# Walking an Antibody Fv Across the Surface of a CdiI Immunity Protein

The target is a CdiI immunity protein domain-containing protein from Pseudomonas.

Target sequence: MNPPLTELQQFFGGYFNQDWLEDHPTADNVIDSFLTDSDEDTIIIVKTEILELIASYTNEVNLQKNLLEEQYCFYYYPFEWTSGLSWLRHIVSKFDSHLLNARAKAERRT

The starting binder is an antibody Fv, numbered sequentially along each chain: VH: EVQLVESGGGLVQPGGSLRLSCAASGFTFSSYPIHWVRQAPGKGLEWLGEILSKSGYIDYADSVKGRFTISADTSKNTAYLQMNSLRAEDTAVYYCARLRGLSLPLYLDYWGQGTLVTVSS VL: DIQMTQSPSSLSASVGDRVTITCRASQDILNFLAWYQQKPGKAPKLLIYSANTLQSGVPSRFSGSGSGTDFTLTISSLQPEDFATYYCQQGYNGRLTFGQGTKVEIK

In silico complex, binder last:
């Protein structure tokens, strides 16, 4: 019996799948697609798990192995990012901006 | 057309140092990772490491980590392999090769002709 | 690191023969396998990527198959220019590894 995919695996492997370049021209477009598709609770869960990755890894080789082999990410982030930590912090920053904007928009409607 | 040309090989004594160059042309150098691969006489291919000039990312095989240094000068479209503390078992033809880039799977689509390094007393 | 094991280490064949070379990975690498051809005194040349996709300019007599851990390179009708050493390579992560090579010699 295969274990269910984690939220991280669904984010990295699902959105950065083997065909991601057919759907999106850039990695940031893929992240934006996830943010558009997902409710706030899902985004917070994935953000929390990304922060746990950031806290767990000090070695780039081990983090790269986790992202590419365990999270099934097809995006070869070293091409554009000096480290996995720098890319993960970028993702968190994009999540935070989205969440802040969504809350500000919701407050104006009330 | 894509070209990679290695240079700087030669005869060196054990414990010595040598700097190899990989001159690239026919493509945007910073848009592709450069890998170093060596082949000892009559043996197979051994990956040594990579450099991605766009991000500055560098990685090394365990067998050469701490002795070899990969660098690049994007203004010259050239990658370098600095080899220190050379041993007889480092005798090989050294290749540079280009990686496709953005997405898995990773493969080397263009290779240089190689440069021979001989480490002998 | 992921270990790649090729079989056989060498073989002898005649022009027109069907030749198969196998490659086994020490773990599941999906279809992230490349095949290279190397002639004596020359650099390796990419033949196949993604296990079964021919690189531009590669003759159709070359084909690749497999996924997971077991992969095969096939030359359907061996030609004189195909006598070379063939290498598989995993591209599953950035720490590339190669098989030990299979030398195809004229019989």
């Amino acid at each position: 019996m295969n274990p269910p995919l984690t939220e991280l695996q669904q984010f990295f492997g699902g959105y950065f799948n083997q065909d991601w370049l057919e759907d999106h021209p850039t990695a940031d477009n893929v992240i934006d697609s996830f943010l558009t598709d997902s409710d706030e609770d899902t985004i917070i869960i994935v953000k929390t798990e990304i922060l746990e990755l950031i806290a767990s890894y000090t070695n780039e080789v081990n983090l790269q192995k986790n992202l590419l082999e365990e999270q099934y990410c097809f995006y070869y982030y070293p091409f554009e990012w000096t480290s996995g930590l720098s890319w993960l912090r970028h993702i968190v920053s994009k999540f935070d901006s989205h969440l802040l904007n969504a809350r500000a928009k919701a407050e104006r409607r009330t | 057309e894509v070209q990679l040309v290695e240079s700087g090989g030669g005869l060196v004594q054990p414990g010595g140092s040598l700097r190899l160059s990989c001159a690239a042309s026919g493509f945007t150098f910073s848009s592709y990772p450069i890998h170093w691969v060596r082949q000892a006489p009559g043996k197979g291919l051994e990956w040594l490491g990579e450099i991605l000039s766009k991000s500055g990312y560098i990685d090394y095989a365990d067998s050469v980590k701490g002795r070899f240094t990969i660098s690049a000068d994007t203004s010259k479209n050239t990658a370098y392999l600095q080899m220190n503390s050379l041993r007889a078992e480092d005798t090989a033809v050294y290749y540079c090769a280009r990686l496709r880039g953005l997405s898995l799977p990773l493969y080397l689509d263009y290779w240089g002709q190689g440069t021979l390094v001989t480490v002998s007393s | 690191d992921i270990q790649m094991t090729q079989s056989p280490s060498s073989l002898s064949a005649s022009v027109g023969d069907r030749v198969t070379i196998t490659c086994r990975a020490s773990q599941d690498i999906l279809n992230f396998l490349a095949w290279y051809q190397q002639k004596p005194g020359k650099a390796p040349k990419l033949l196949i990527y993604s296990a079964n996709t021919l690189q531009s300019g590669v003759p159709s007599r070359f084909s690749g198959s497999g996924s997971g851990t077991d992969f095969t390179l096939t030359i359907s009708s061996l030609q004189p220019e195909d006598f070379a050493t063939y290498y598989c390579q995993q591209g599953y992560n950035g720490r590339l590894t190669f098989g030990q090579g299979t030398k195809v010699e004229i019989k």

Every structure and every binding outcome described here comes from a computer model; nothing was measured at the bench.

## 1. VH Pro33Lys/Ser55Leu/Leu104Phe

This variant combines three VH mutations: Pro33Lys in CDR-H1, Ser55Leu in CDR-H2 and Leu104Phe in CDR-H3. Together they are likely, relative to the parent sequence, to be strongly detrimental to binding the target. In the parent, Pro33 packs on the target's Phe79. Ser55 hydrogen-bonds to the backbone of Pro78 and packs against Glu80 and Trp81, while Leu104 packs on Leu68 and Phe74 and pairs backbone to backbone with Phe74. The model finds no reliable placement for the variant, so there are no new contacts to compare. Lysine may be a poor partner for aromatic Phe79, but the three changes cannot be separated. The starting design remains the parent.

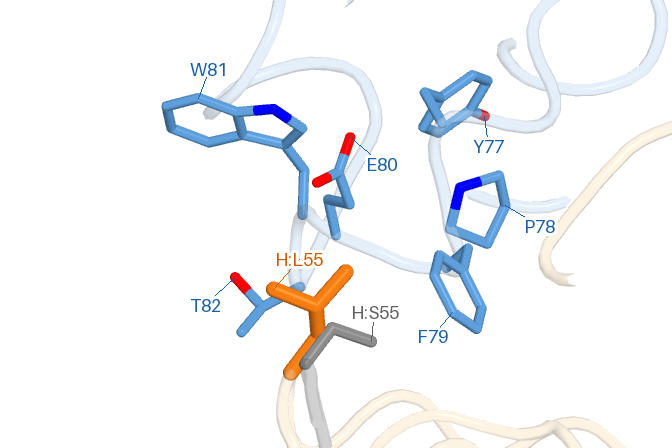
VH Ser55Leu laid onto the earlier design's pose, with the old side chain in gray, the new one in orange and target residues Tyr77 to Thr82 in blue. In every panel, a dashed line is a polar contact in that particular model; the text counts only contacts that most of the models share.

## 2. VH Leu104Met with VL Phe32Trp/Gly94Thr

Here VH Leu104Met (CDR-H3) joins VL Phe32Trp (CDR-L1) and VL Gly94Thr (CDR-L3). The binder bearing all three is predicted to outperform the parent sequence. Met104 keeps the leucine's contacts with the target's Leu68 and Phe74 and adds Tyr76. Trp32 reaches Leu68 as well as Phe74. Gly94 had only grazed the target, whereas Thr94 packs on Tyr76 and Phe79 and its backbone hydrogen-bonds to Tyr76. The pose also shifts, costing VH Glu50 its hydrogen bond to Tyr76 and VH Ser55 its bond to the Pro78 backbone. Threonine plausibly helps by supplying a side chain where glycine has none, though this variant alone cannot assign the credit. All three mutations carry forward.

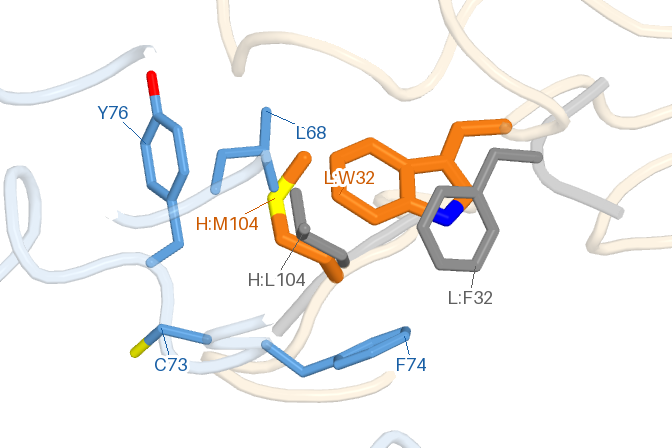
VH Leu104Met and VL Phe32Trp, with target residues Leu68, Cys73, Phe74 and Tyr76.

## 3. VH Met104Leu

This single mutation returns position 104, in CDR-H3, to leucine. Predicted binding affinity following Met104Leu turns out higher. Yet the residue's own contacts do not change: both side chains pack on the target's Leu68, Phe74 and Tyr76, and both keep the backbone pairing with Phe74. Elsewhere, VL Tyr92 exchanges packing on Leu68 for packing on Glu69, and VL Trp32 loses its packing on Phe74. None of this accounts for the gain. Leu104 carries forward, alongside Trp32 and Thr94.

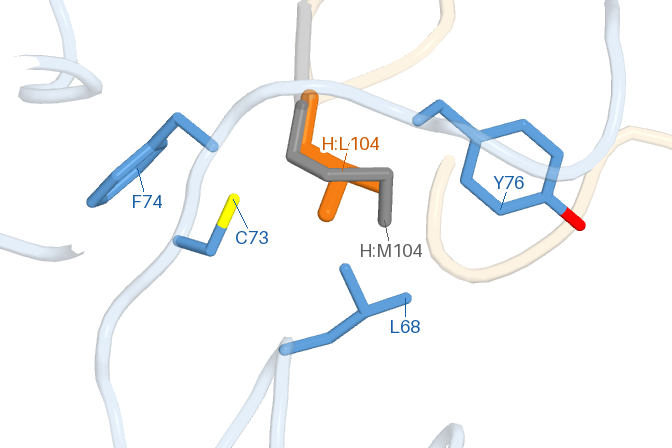
VH Met104Leu, with target residues Leu68, Cys73, Phe74 and Tyr76.

## 4. VH Pro33Lys/Tyr57Arg/Ser103Tyr

Three VH loops change at once: Pro33Lys in CDR-H1, Tyr57Arg in CDR-H2 and Ser103Tyr in CDR-H3. The model says this combination greatly weakens the interface with the target. In the parent sequence, Pro33 and Tyr57 both pack on the target's Phe79. Ser103 hydrogen-bonds to Trp20 and to the backbone of Phe74, and packs on Trp20 and Leu21. The variant, again, has no trustworthy pose. Two new positive charges near Phe79, and a bulky ring in place of small Ser103, are both plausible culprits, but nothing here tells them apart. The parent is unchanged.

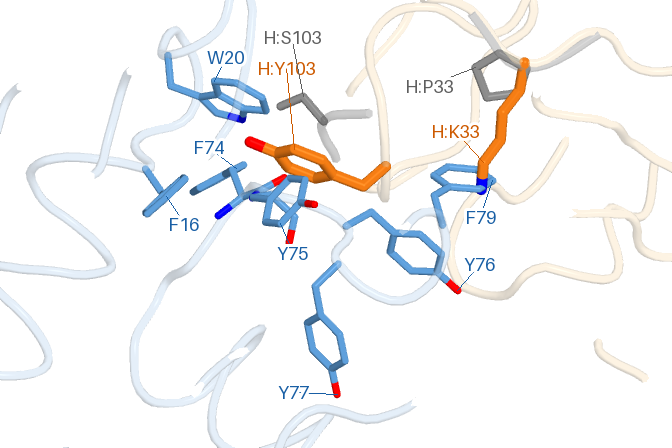
VH Ser103Tyr and Pro33Lys laid onto the earlier design's pose, with target residues including Trp20, Phe74, Tyr76 and Phe79.

## 5. VH Leu102Asn with VL Tyr92Trp/Thr94Leu

This variant pairs VH Leu102Asn (CDR-H3) with two CDR-L3 mutations, VL Tyr92Trp and VL Thr94Leu. For the binder in complex with the target, it is a predicted affinity-reducing change. Leu102 packs on the target's Tyr75, Phe79 and Glu80 and pairs backbone to backbone with Tyr76; Asn102 retains only Phe79. Trp92 keeps the hydrogen bond to Glu69 and adds packing on Leu68. Leu94 gives up Phe79 but touches Gln64 and Pro78. The pose shifts, and VH Pro33 and Tyr57 both lose Phe79. Polar asparagine is probably a weak substitute for leucine in this greasy spot, although the other two mutations may contribute. The parent stands.

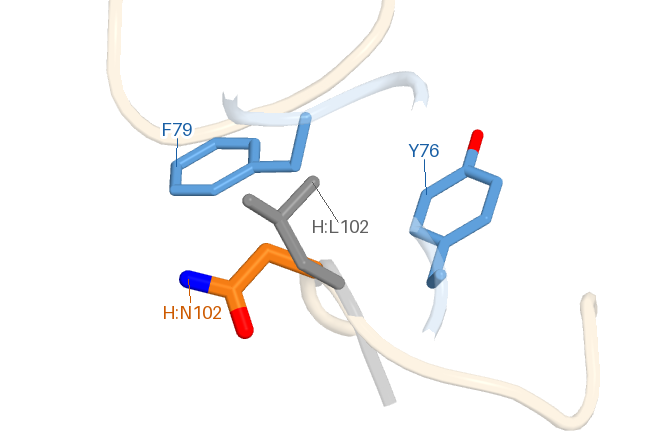
VH Leu102Asn, with the old binder laid onto the new pose and target residues Tyr76 and Phe79.

## 6. VH Tyr57Arg

Tyr57Arg, in CDR-H2, is now tested alone. Against the parent sequence, it is predicted to leave the binder a much poorer one. The local contacts would not suggest it: Tyr57 packs on the target's Phe79, and Arg57 does the same while also hydrogen-bonding to the backbone of Pro78. The changes elsewhere are small, with VL Trp32 gaining Phe74 and VL Tyr92 losing its packing on Glu69. The contacts therefore leave the drop unexplained; the cost of placing a charge where an aromatic ring sat is one possibility. Tyr57 stays.

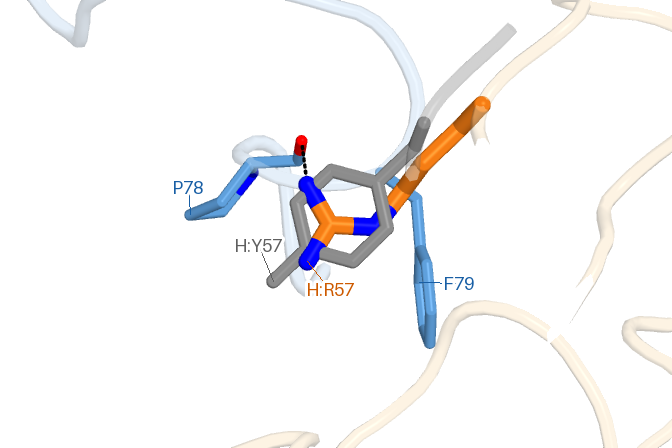
VH Tyr57Arg, with target residues Pro78 and Phe79.

## 7. VL Trp32Phe

This mutation restores phenylalanine at position 32 in CDR-L1. Trp32Phe is likely, relative to the parent sequence, to be beneficial for binding the target. In the parent, Trp32 only skims the target's Leu68 and Phe74, whereas Phe32 packs firmly on both. VL Leu30 and Tyr92 also gain packing on Leu68, though Tyr92 loses its packing on Glu69. The smaller aromatic ring may simply fit better here. Phe32 carries forward, so the parent now differs from the starting design only at VL Thr94.

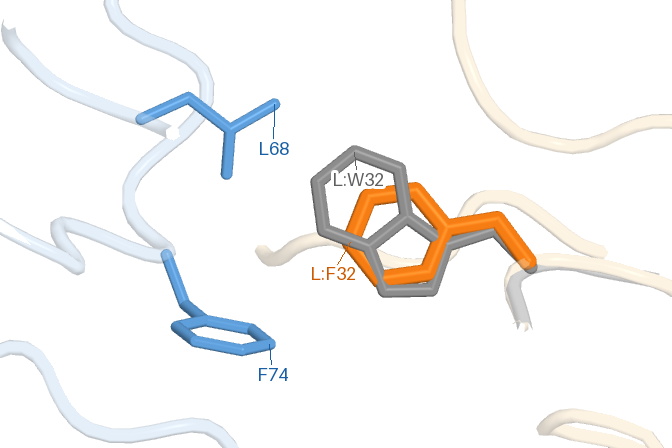
VL Trp32Phe, with target residues Leu68 and Phe74.

## 8. VH Tyr57Phe/Leu104Met with VL Tyr92Gln

Tyr57Phe (CDR-H2) and Leu104Met (CDR-H3) in VH are combined with VL Tyr92Gln (CDR-L3). The binder bearing them is predicted to underperform the parent sequence by a wide margin. Tyr57 packs on the target's Pro78 and Phe79, but Phe57 makes only glancing contact with Gln64, Pro78 and Thr82. Met104 matches leucine's contacts. Gln92 packs on Glu69 but loses both the hydrogen bond to it and the packing on Leu68. The pose shifts as well, and VH Ser103 no longer packs on Trp20 or Leu21. Losing the aromatic ring at 92 may matter, but the combination hides each mutation's share. The parent is kept.

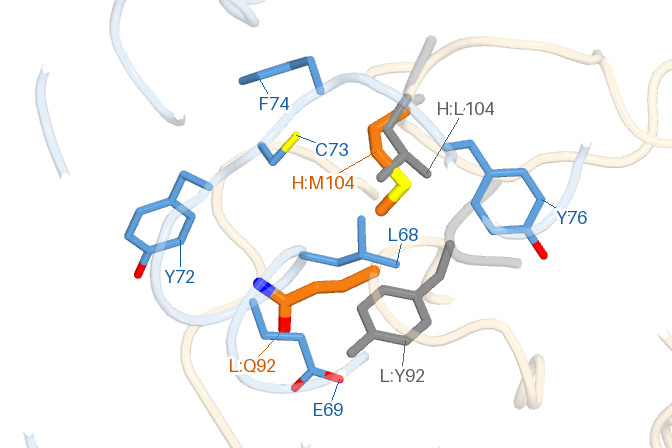
VH Leu104Met and VL Tyr92Gln, with target residues including Leu68, Glu69, Phe74 and Tyr76.

## 9. VH Tyr57Val

Position 57 in CDR-H2 changes alone once more, this time to valine. Predicted binding affinity following Tyr57Val turns out lower. The tyrosine's packing on the target's Pro78 and Phe79 gives way to a faint brush with Pro78 and Thr82. VH Leu52 and Lys54 pick up contacts with Tyr76, Pro78 and Phe79, but VH Leu99 loses Phe79 and VL Thr94 loses its backbone hydrogen bond to Tyr76. Valine, small and without a ring, probably cannot cover the surface that tyrosine does. Tyr57 remains.

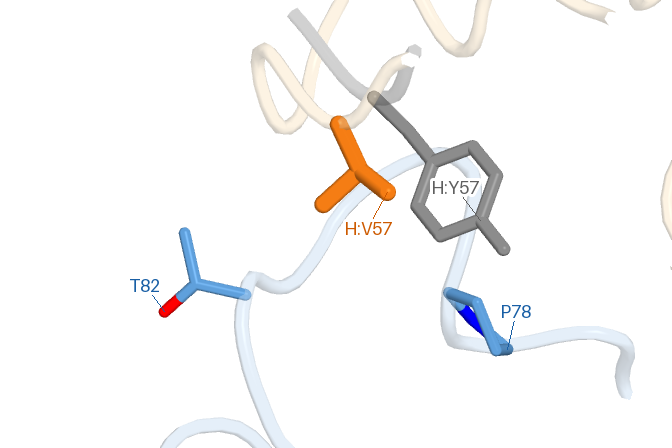
VH Tyr57Val, with the old binder laid onto the new pose and target residues Pro78 and Thr82.

## 10. VH Ser55Leu

Ser55Leu, in CDR-H2, is now separated from its earlier companions. The model says it weakens the interface with the target. Ser55 hydrogen-bonds to the backbone of the target's Phe79 and packs on Glu80. Leu55 packs on both residues but has no polar group in its side chain to replace that hydrogen bond, which is a likely reason for the loss. VH Ser103 also gives up its hydrogen bond to Trp20. The parent keeps Ser55.

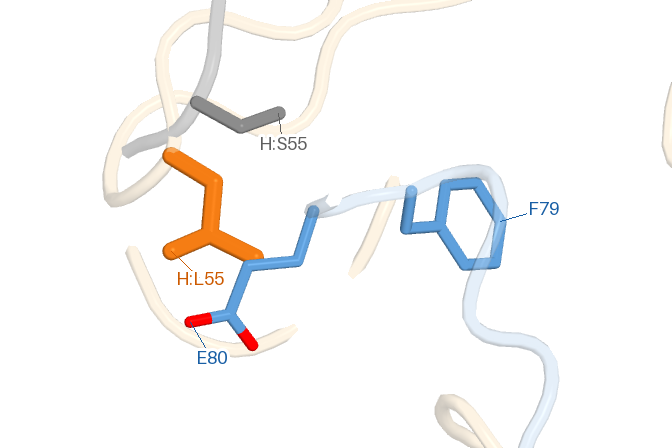
VH Ser55Leu, with target residues Phe79 and Glu80.

## 11. VL Thr94Met

Thr94Met swaps one CDR-L3 side chain for a longer, greasier one. For the binder in complex with the target, it is predicted to be an affinity-neutral change. Met94 keeps the backbone hydrogen bond to the target's Tyr76 and the packing on Tyr76 and Phe79, and adds Pro78. VH Glu50 and Leu106 also gain packing on Phe79. Why these extra contacts bring no predicted benefit is not apparent from the model. The mutation is not carried forward, and Thr94 stays.

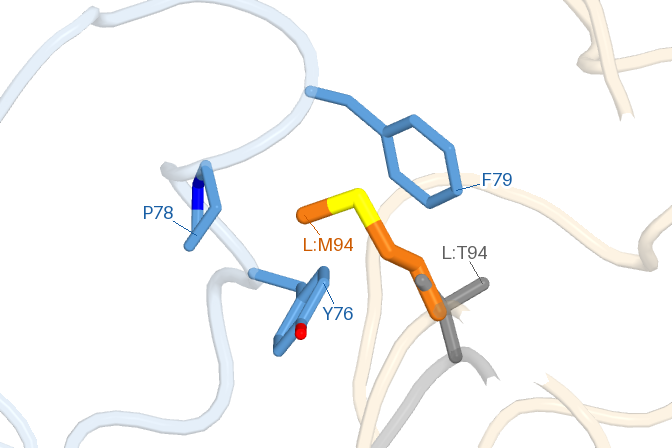
VL Thr94Met, with target residues Tyr76, Pro78 and Phe79.

## 12. VL Tyr92Glu

This mutation puts an acidic residue at position 92 in CDR-L3. Against the parent sequence, Tyr92Glu is predicted to leave the binder a much poorer one. Tyr92 packs on the target's Leu68 and hydrogen-bonds to Glu69. Glu92 loses both contacts and sets one negative charge close to another, so repulsion is the likely explanation. VH Leu52, Ser55 and Ser103 each lose some packing too. Tyr92 stays.

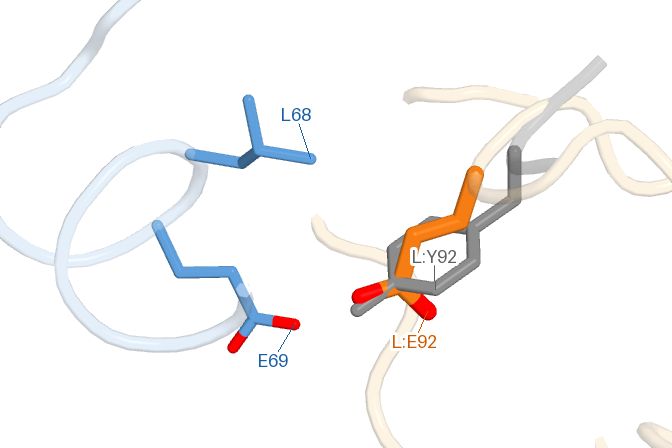
VL Tyr92Glu, with target residues Leu68 and Glu69.

## 13. VH Leu99Phe

Leu99Phe enlarges a hydrophobic side chain in CDR-H3. It is likely, relative to the parent sequence, to be strongly detrimental to binding the target. Leu99 packs on the target's Phe79, while Phe99 packs on Tyr76 instead. The pose shifts: VH Glu50 gains a hydrogen bond to Tyr76, but VH Tyr57 loses Phe79 and VH Leu104 loses Tyr76. The larger ring may not fit without disturbing its neighbors. Leu99 is retained.

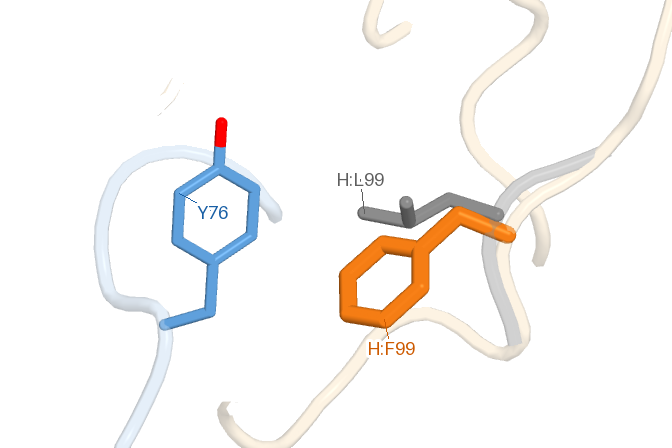
VH Leu99Phe, with the old binder laid onto the new pose and target residue Tyr76.

## 14. VH Leu102Phe

A similar swap follows at position 102, also in CDR-H3. The binder bearing Leu102Phe is predicted to underperform the parent sequence. Phe102 reproduces every contact of the leucine: packing on the target's Tyr75, Phe79 and Glu80, and backbone pairing with Tyr76. The recorded losses lie elsewhere, where VH Ser55 gives up Glu80 and VH Ser103 gives up Leu21. The extra bulk may cause them, but the contacts at 102 do not show how. Leu102 stays.

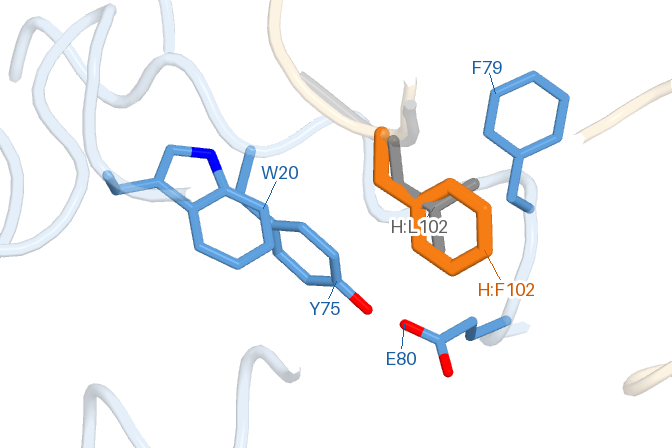
VH Leu102Phe, with target residues Trp20, Tyr75, Phe79 and Glu80.

## 15. VL Asn93Ile

The last mutation replaces polar Asn93, in CDR-L3, with isoleucine. Predicted binding affinity following Asn93Ile turns out much lower. Asn93 itself only grazes the target's Tyr76, and Ile93 makes no lasting contact at all. The larger losses are at its neighbors: VL Thr94 loses its backbone hydrogen bond to Tyr76, and VH Tyr57 and Leu99 both lose Phe79. A greasy side chain with nothing to pack against may be unfavorable here, but the local contacts explain little of so large a drop. Asn93 stays.

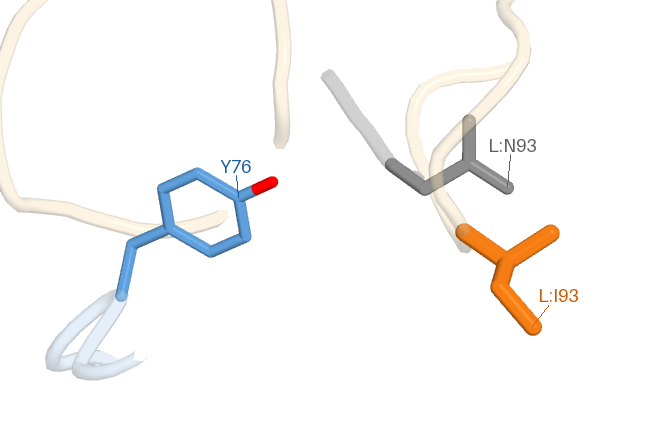
VL Asn93Ile, with target residue Tyr76.

## The final design

The best design is the parent that emerged from the seventh variant: VH: EVQLVESGGGLVQPGGSLRLSCAASGFTFSSYPIHWVRQAPGKGLEWLGEILSKSGYIDYADSVKGRFTISADTSKNTAYLQMNSLRAEDTAVYYCARLRGLSLPLYLDYWGQGTLVTVSS VL: DIQMTQSPSSLSASVGDRVTITCRASQDILNFLAWYQQKPGKAPKLLIYSANTLQSGVPSRFSGSGSGTDFTLTISSLQPEDFATYYCQQGYNTRLTFGQGTKVEIK

It differs from the starting design by one mutation, VL Gly94Thr, and is predicted to bind far better. Since the changes at VH 104 and VL 32 were both reversed, that overall gain belongs to Thr94.

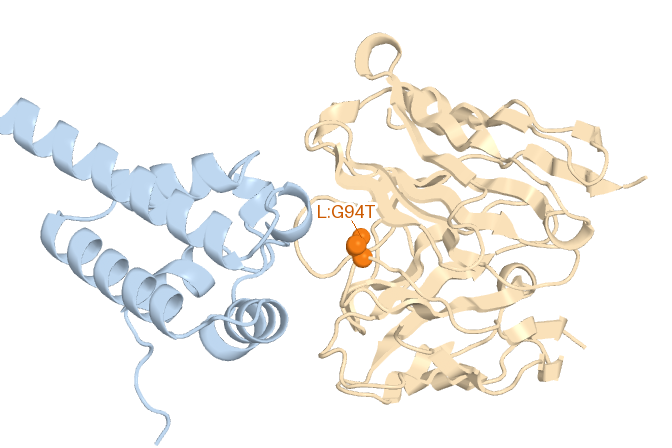
The whole final complex, with the target in pale blue, the binder in pale orange and the side chain that differs from the start as orange spheres.

## What this target wants from a binder

The predictions favor a greasy, aromatic-rich interface with a few well-placed polar contacts. In VH CDR-H3, leucines at 99, 102 and 104 cover the target's Leu68, Phe74, Tyr75, Tyr76 and Phe79. Phenylalanine is predicted to be worse at 99 and 102, and methionine worse at 104; asparagine at 102 and phenylalanine at 104 appeared only in losing combinations.

In CDR-H2, position 57 favors tyrosine against Pro78 and Phe79: arginine and valine each lose alone, and phenylalanine loses in company. Position 55 favors serine, which can hydrogen-bond to the target's backbone. Pro33 and Ser103 also look worth keeping, but their replacements were never tested alone.

In VL, position 32 favors phenylalanine over tryptophan. Position 92 favors tyrosine, which can pack on Leu68 and hydrogen-bond to Glu69; an acid there is best avoided, while glutamine and tryptophan remain unresolved. Asn93 is preferred to isoleucine. Position 94 needs a side chain rather than glycine, with threonine and methionine predicted to be equally good.

Above all, the predictions advise against negative charge beside Glu69, arginine at VH 57, and extra bulk at VH 99 and 102. They also caution that a mutation can preserve its own contacts and still lose.